The target is the CRISPR-associated exonuclease Cas4: MFTEDDFILISALQHYIYCPRQCGLIHVDDVWNENLFTVRGQILHDKVDTDTYETRGDVKTVRGLRIHSFNYGIVGRCDVVEFKRINKEGDSGFHRNDSEEVLPVEFKSGEPKEDISDKVQLCAQVLCLEEMLSTQISKGMFFYGKIRRRNPIEIDDELRNQTEQVIASVREIVSSKTVPTAEYSAKCRNCSLIDICQPKALNKRKLKNYISGLYTA

The starting nanobody binder, numbered sequentially along its chain, is: EVQLVESGGGLVQPGGSLRLSCTTSTSIFVFYAMGWYRQAPGKQRELVASITRVGLTDYADSMKGRFTISRDNARNTVFLEMNNLTTEDTAVYYCNADLTKDPDDEDEYWGQGTQVTVSS

This is the structural model for those sequences.
């Protein structure tokens, strides 16, 4: 069991899979990162609020749901969570909230392209929702808004195990306050975090030289 | 330049096993997510397995339990161990290296492929 002081952001999981050093630079070295303090404070004062929802047919939709897990020590936000009532047949018209199917939906821009890092983030959201709602969730959903396509993903044991391992790895980085060493190439130019990655571990002169080398080579 | 060289394909009987290798000459191998794709005649190329730079794996559903992807960063090599092969696994298998999922980044490379044929 973790306390709220031990929470790490779910977004750190994707950063870690992309580059462990970037994860460290964002989530260890950035002493000015107020987003984590804001999320922790909101958890302490806010219960999960499902009163801001839309209903269409059997489906209740909640947007921007804040989520957490004390078991895993993680915190984040779901873009959308859909709650669908289980139909009345073999379940004897069982209509309590426990009978609702819960489906986290992650909105993606661009083309239908999810990889394991996207699946890990969705799985982490599922772990939070299962704990918060005392239910089991076997599927998550990617929604590609540009083409309006839904792509379901199975939350199986292998994905759960890999997600737990990523959480542990990120926790080790954050708790040890050790930023992983850089493994750079000419391709780091296209990394959205190159400006963060170099200045803290190297001086600004080294970063300037690296960037200049990309353009003159 | 990134060159990917596959090896280990060939003819095998149903129920048999093969191990594919893909080696690259680039010293920056550790930054790439590596993968195996396959294409049977008349079909679209499909993902078989991928492995991230931090060792997370992803498999197509039909390959789970039969195929294992692994990487050896010291040798710049990715492997695909294929077990319990069936005739439906007959295809050209391609090694893939992908540096990022940034849609503006075209740093993705493919090998020329290695033929795997499963027949009695």
């Amino acid at each position: 069991m973790f306390t709220e002081d031990d929470f790490i952001l779910i977004s750190a999981l994707q950063h870690y899979i992309y580059c462990p050093r970037q994860c460290g630079l964002i989530h260890v070295d950035d002493v000015w990162n107020e987003n984590l303090f804001t999320v922790r404070g909101q958890i302490l004062h806010d219960k999960v609020d499902t009163d801001t929802y839309e209903t269409r047919g059997d489906v209740k939709t909640v947007r921007g749901l804040r989520i957490h897990s004390f078991n895993y020590g993680i915190v984040g936000r779901c873009d959308v969570v859909e709650f669908k009532r289980i139909n009345k047949e073999g379940d004897s018209g069982f209509h309590r909230n426990d009978s609702e199917e819960v489906l986290p939906v992650e909105f993606k821009s661009g083309e239908p392209k999810e990889d394991i890092s996207d699946k890990v983030q969705l799985c982490a959201q599922v772990l939070c929702l299962e704990e918060m709602l005392s239910t089991q969730i076997s599927k998550g959903m990617f929604f590609y808004g540009k083409i309006r396509r839904r792509n379901p993903i199975e939350i199986d044991d292998e994905l759960r195990n890999q997600t737990e391992q990523v959480i542990a790895s990120v926790r080790e980085i954050v708790s040890s306050k050790t930023v992983p060493t850089a493994e750079y190439s000419a391709k780091c130019r296209n990394c959205s975090l190159i400006d963060i990655c170099q200045p803290k571990a190297l001086n600004k002169r080294k970063l300037k030289n690296y960037i200049s080398g990309l353009y003159t080579a | 330049e990134v060159q990917l060289v596959e090896s280990g394909g060939g003819l095998v009987q149903p129920g048999g096993s093969l191990r594919l290798s893909c080696t690259t000459s680039t010293s920056i191998f550790v930054f790439y997510a590596m993968g195996w794709y396959r294409q049977a005649p008349g079909k679209q190329r499909e993902l078989v397995a991928s492995i991230t730079r931090v060792g997370l794996t992803d498999y197509a559903d039909s390959m789970k339990g039969r195929f294992t992807i692994s990487r050896d960063n010291a040798r710049n090599t990715v492997f695909l161990e294929m077990n319990n092969l069936t005739t439906e696994d007959t295809a050209v298998y391609y090694c893939n290296a992908d540096l990022t999922k940034d849609p503006d980044d075209e740093d993705e490379y493919w090998g020329q492929g290695t033929q795997v044929t499963v027949s009695s």

All structures and binding effects described here come from prediction, not measurement.

Does L56V/K101H in the binder improve predicted binding to Cas4?

Result: No, it makes predicted binding worse. In the starting binder, CDR2's Leu56 nestles against target Ile17, Ile116, Gln162 and Val166, while CDR3's Lys101 forms a salt bridge with target Asp118. The variant cannot be placed reliably, but valine's shorter reach and histidine's mostly neutral ring could both contribute. The starting binder remains the working design.

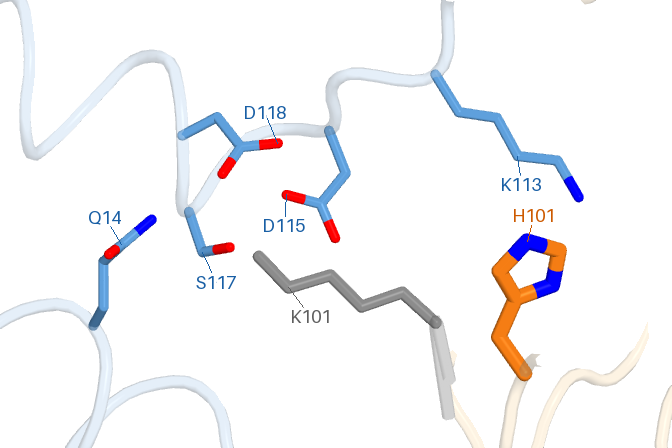
K101H is overlaid on the earlier pose near target Gln14, Asp115 and Asp118, with the old side chain gray, the new one orange and target residues blue. Dashes in these pictures mark polar contacts in a single prediction; the text counts only contacts that most of the models share.

Where is T52G/Y59K/D102N predicted to stand relative to the working design?

Result: Behind it. Binder Thr52 rests against target Ile17, whereas binder Tyr59 only grazes target Glu158 and binder Asp102 has no consistent partner. The new contacts are uncertain, though glycine leaves no side chain to meet that isoleucine.

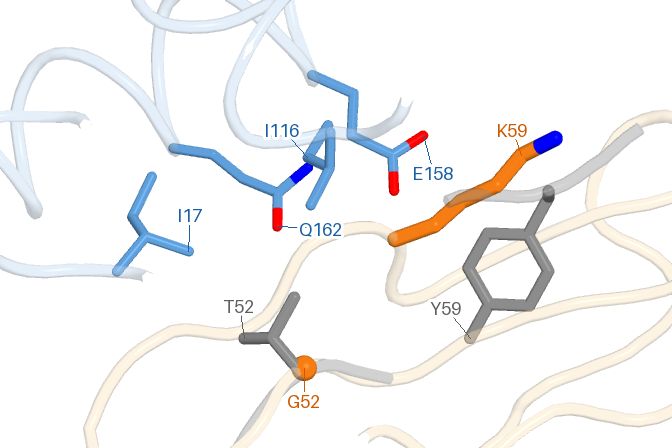
T52G/Y59K is overlaid on the earlier pose beside target Ile17, Ile116, Glu158 and Gln162.

Is R53F/Y109Q modelled as a better binder than the working design?

Result: No, as a poorer one. Binder Arg53 hydrogen-bonds to the backbone of target Tyr18, while binder Tyr109 makes no lasting contact. Phenylalanine's side chain cannot donate that bond, a plausible cost, although no dependable arrangement emerges for this design.

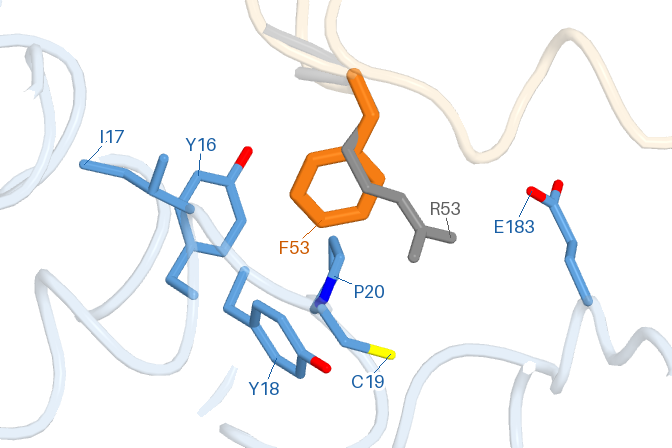
R53F is overlaid on the earlier pose near target Ile17, Tyr18 and Pro20.

Is L56F/D58G expected to keep, gain or lose binding?

Result: It is likely to lose binding. Binder Leu56 and Asp58 both lie against target Ile116, and the aspartate also pairs with target Lys119. Glycine removes that charge, and a rigid phenyl ring may fit the leucine's site poorly. Both explanations are inferences, since the variant's placement is unresolved.

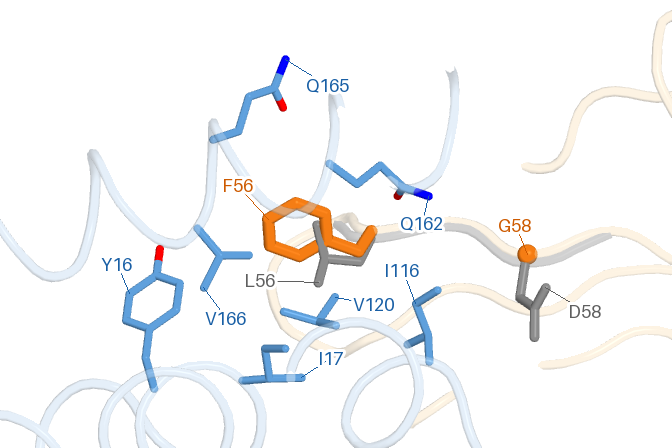
L56F/D58G is overlaid on the earlier pose among target Ile17, Ile116, Gln162 and Val166.

Is R53F/D105N/D107Y predicted to be deleterious to binding?

Result: Yes, deleterious. Binder Asp105 only brushes target Asn190, and binder Asp107 has no regular partner. How this design docks is unclear, but losing the bond from binder Arg53 to the target backbone is again a reasonable suspect.

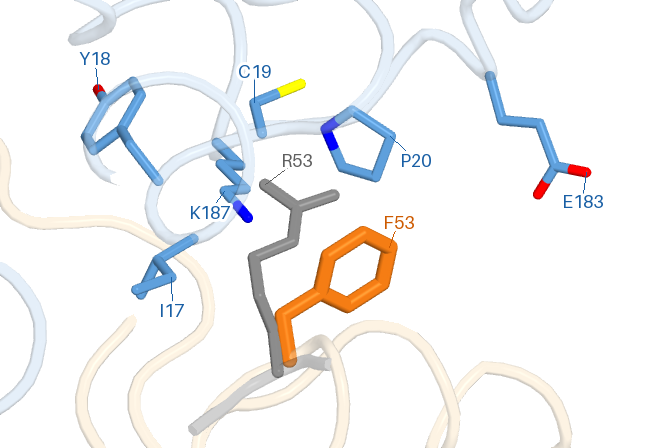
R53F is shown with target Tyr18, Pro20, Glu183 and Lys187.

Does F31L/L56I/D58Y improve predicted binding?

Result: No, it worsens it. Binder Phe31, in CDR1, lies across target Glu183, Tyr184 and Ser185. This design removes that ring, reshapes position 56 and discards the charge facing target Lys119. Any of these could matter, and the new contacts remain uncertain.

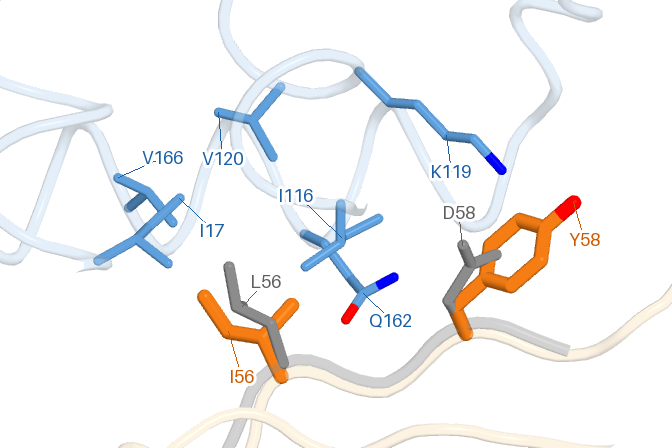
L56I/D58Y is overlaid on the earlier pose near target Ile17, Ile116, Lys119 and Val166.

Where is V30D/L99P predicted to stand relative to the working design?

Result: Ahead of it. Binder Leu99 leans on target Lys187, whereas the proline only skims that lysine and target Tyr18. Meanwhile, the backbone of binder Phe31 gains a hydrogen bond to target Lys187, perhaps because the smaller proline leaves room. The design advances even though binder Asp30 brings a like charge near target Glu183, which the valine hardly reaches. Both substitutions enter the working design.

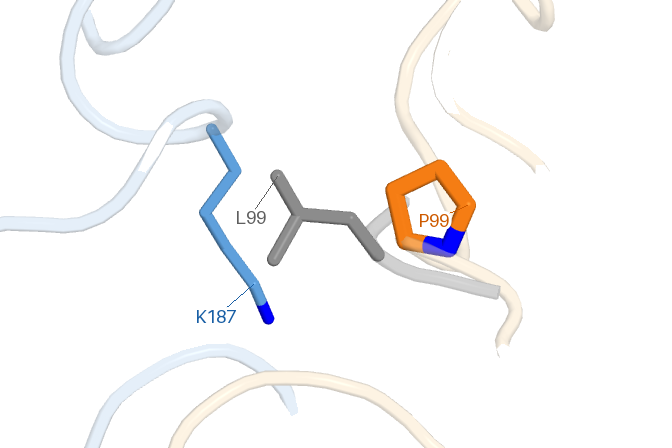
L99P is shown beside target Lys187.

Is S27T/D30N/L56M modelled as a better binder than the working design?

Result: No, as a far poorer one. Binder Ser27 only grazes target Ser185, and asparagine at binder position 30 removes the like charge near target Glu183. Replacing the well-packed binder Leu56 with flexible methionine is a plausible cost, but no trustworthy structure supports a firm explanation.

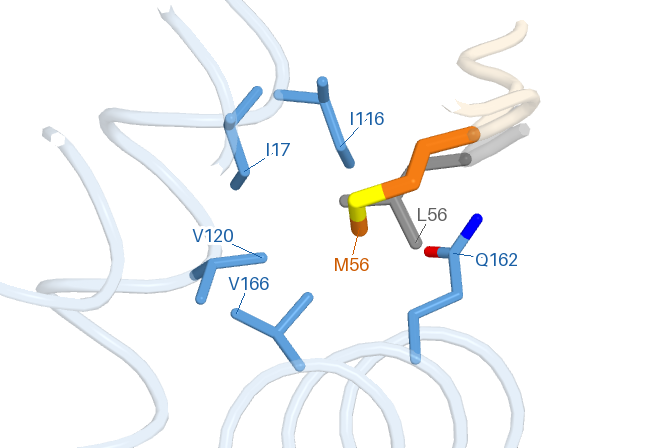
L56M is shown among target Ile17, Ile116, Gln162 and Val166.

Is T52Q/K101E expected to keep, gain or lose binding?

Result: It is likely to lose a great deal. Binder Lys101 rests on target Gln14 and pairs with target Asp118, although target Lys108 is also close. Glutamate could repel that aspartate, while glutamine may be too long for binder Thr52's place against target Ile17. The variant's placement is doubtful.

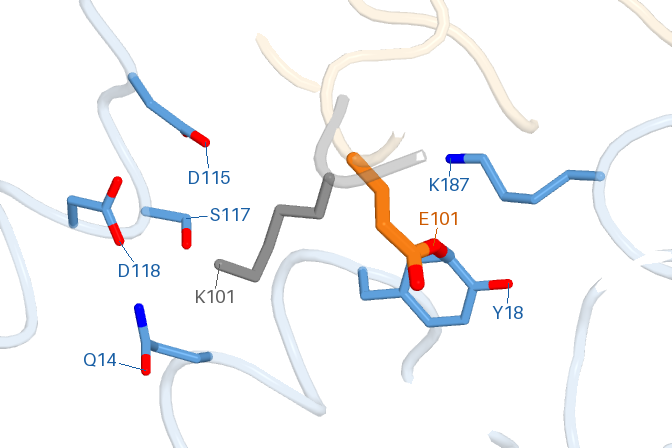
K101E is shown near target Gln14, Asp115 and Asp118.

Is F29D/T100K/P103W predicted to be deleterious to binding?

Result: No, it is strongly advantageous in the prediction. Binder Thr100 only brushes target Asp115 and binder Pro103 has no regular partner, but their larger replacements both press against target Asn190, probably thanks to their greater reach. Binder position 29 makes no lasting contact either way.

The binder also shifts. Its Tyr32 settles on target Ile17 and Tyr18 and hydrogen-bonds to target Asp115. Binder Asp30 escapes the like charge of target Glu183, while binder Phe31 leaves target Glu183 and Tyr184. No single substitution can be credited, and all three are carried forward.

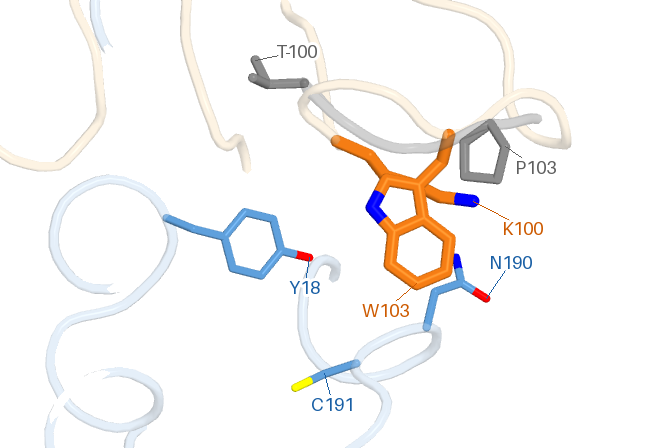
T100K/P103W is shown near target Tyr18, Asn190 and Cys191, with the old binder overlaid on the new pose.

Does L56T/K100R improve predicted binding?

Result: No, it makes predicted binding far worse. Threonine puts a short, polar side chain in binder Leu56's largely hydrophobic site, and arginine may not sit on target Asn190 as binder Lys100 does. Neither idea can be checked, because the variant's arrangement is unresolved.

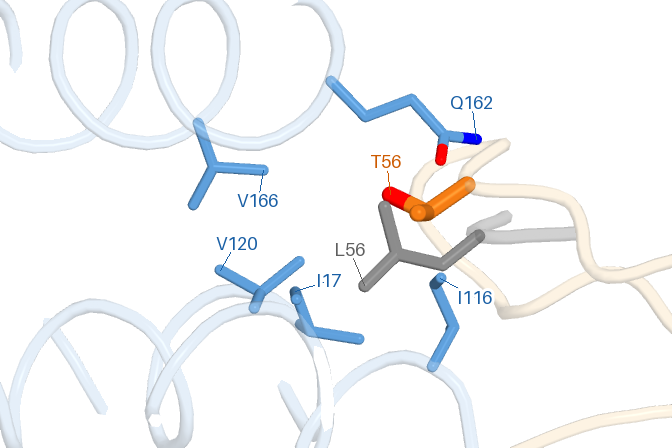
L56T is shown among target Ile17, Ile116, Gln162 and Val166.

Where is L56M/T57S predicted to stand relative to the working design?

Result: Far behind it. The methionine retains the leucine's contacts with target Ile116, Gln162 and Val166 but loses target Ile17. The serine keeps binder Thr57's backbone hydrogen bond to target Gln162. The missing hydrophobic contact may contribute, though so modest a change does not fully explain the drop.

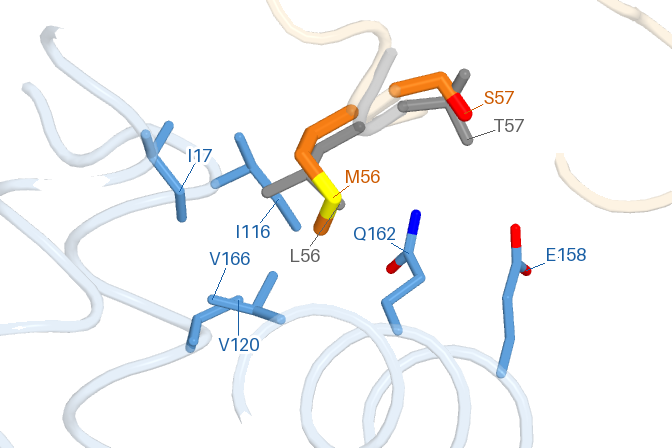
L56M/T57S is shown with target Ile17, Ile116, Glu158, Gln162 and Val166.

Is D30L/R53E modelled as a better binder than the working design?

Result: No, as a much poorer one. Binder Arg53 bonds to the backbone of target Tyr18 and lies against target Lys187 despite their like charges. Glutamate, unable to donate that bond, merely skims Tyr18, which suggests that the bond matters more than charge matching here. The binder also shifts, and its Leu30 lacks the aspartate's faint contacts with target Ser185, Ala186 and Lys187.

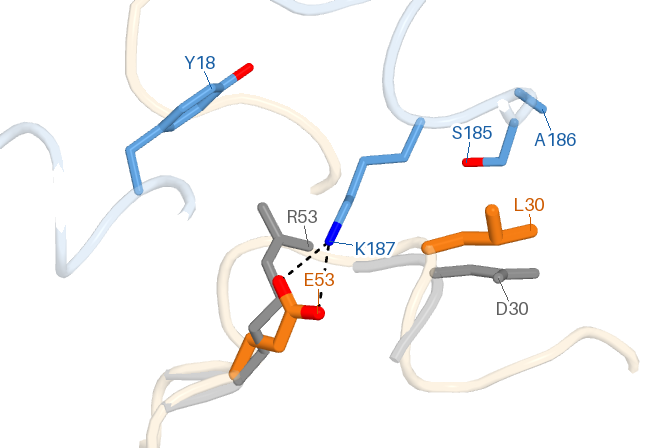
D30L/R53E is shown near target Tyr18, Ser185, Ala186 and Lys187.

Is D30S/L56I/D102E expected to keep, gain or lose binding?

Result: It is likely to lose heavily. Binder Ile56 keeps target Ile116 and Val166 but loses Ile17 and Gln162, perhaps because it branches closer to the backbone than leucine. Binder Ser30 retains the aspartate's light contacts, and binder Glu102 just reaches target Asn190 and Ser192. As the binder shifts, its Lys100 gains a salt bridge with target Asp115, but its Lys101 loses both packing against that residue and the bridge to target Asp118.

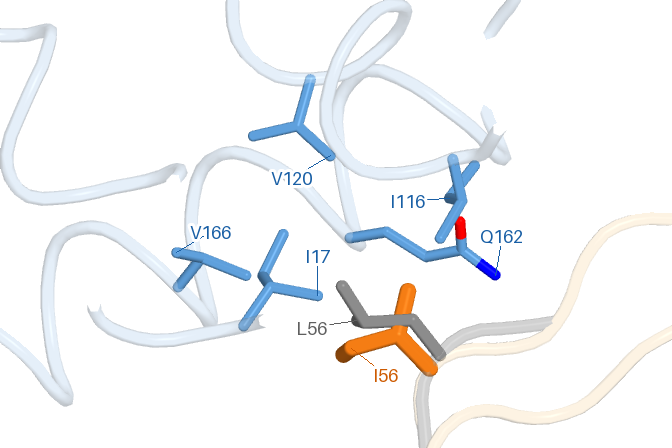
L56I is shown among target Ile17, Ile116, Gln162 and Val166.

Is A33I/T57H predicted to be deleterious to binding?

Result: No, it is advantageous. Binder Ala33, in CDR1, has no consistent partner, whereas the larger isoleucine reaches target Asp115. Binder His57 preserves the backbone bond to target Gln162, and its polar ring rests on that residue and hydrogen-bonds to both it and target Glu158. Binder Lys101 also trades packing against target Asp115 for a salt bridge. Either substitution could account for the gain, and both are kept.

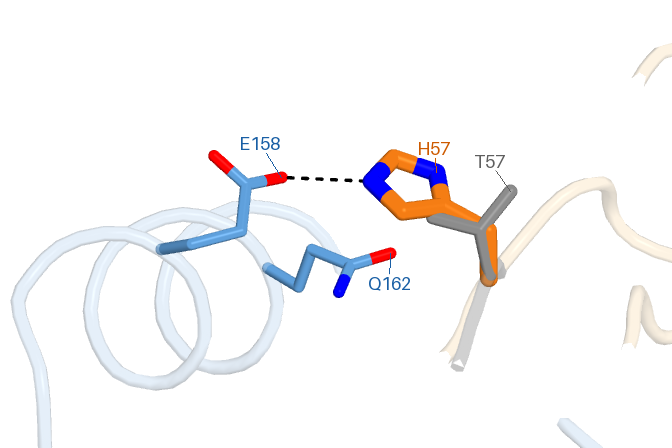
T57H is shown beside target Glu158 and Gln162.

The best design overall carries F29D/V30D/A33I/T57H/L99P/T100K/P103W, has a confidently modelled interface and is predicted to bind far better than the starting nanobody: EVQLVESGGGLVQPGGSLRLSCTTSTSIDDFYIMGWYRQAPGKQRELVASITRVGLHDYADSMKGRFTISRDNARNTVFLEMNNLTTEDTAVYYCNADPKKDWDDEDEYWGQGTQVTVSS

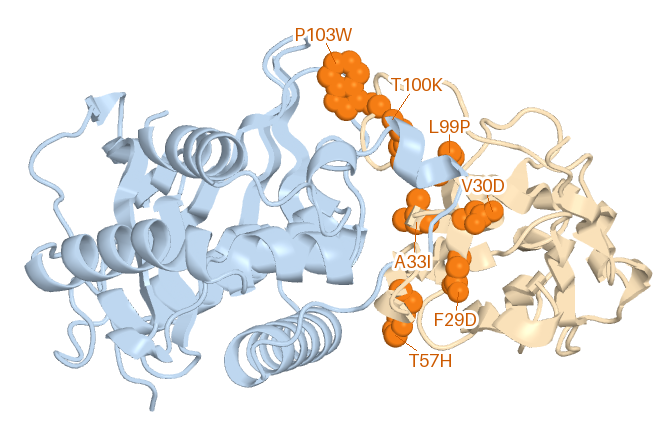
The whole final complex shows the target in pale blue and the binder in pale orange, with side chains that differ from the start as orange spheres.

Against Cas4, the predictions favor a binder anchored by CDR2. Leucine suits binder position 56, against target Ile17, Ile116, Gln162 and Val166. Around it, the favored side chains are a compact threonine at 52 and valine at 54 on target Ile17, a hydrogen-bond donor such as arginine at 53 for the backbone of target Tyr18, a polar ring at 57 for target Glu158 and Gln162, and an acid at 58 for target Lys119.

Elsewhere, they favor a positive charge at binder position 101 for target Asp115 and Asp118, and large side chains such as binder Lys100 and Trp103 against target Asn190. Binder Tyr32 and Ile33 add contacts around target Asp115, while binder Lys64 and Asp98 pair with target Asp156 and Lys113, respectively.

The predictions disfavor replacing binder Leu56, even with similar hydrophobic residues, replacing Thr52 or Arg53, and removing the charge of Asp58 or Lys101. Because every design changes several residues at once, these preferences are inferences from recurring patterns.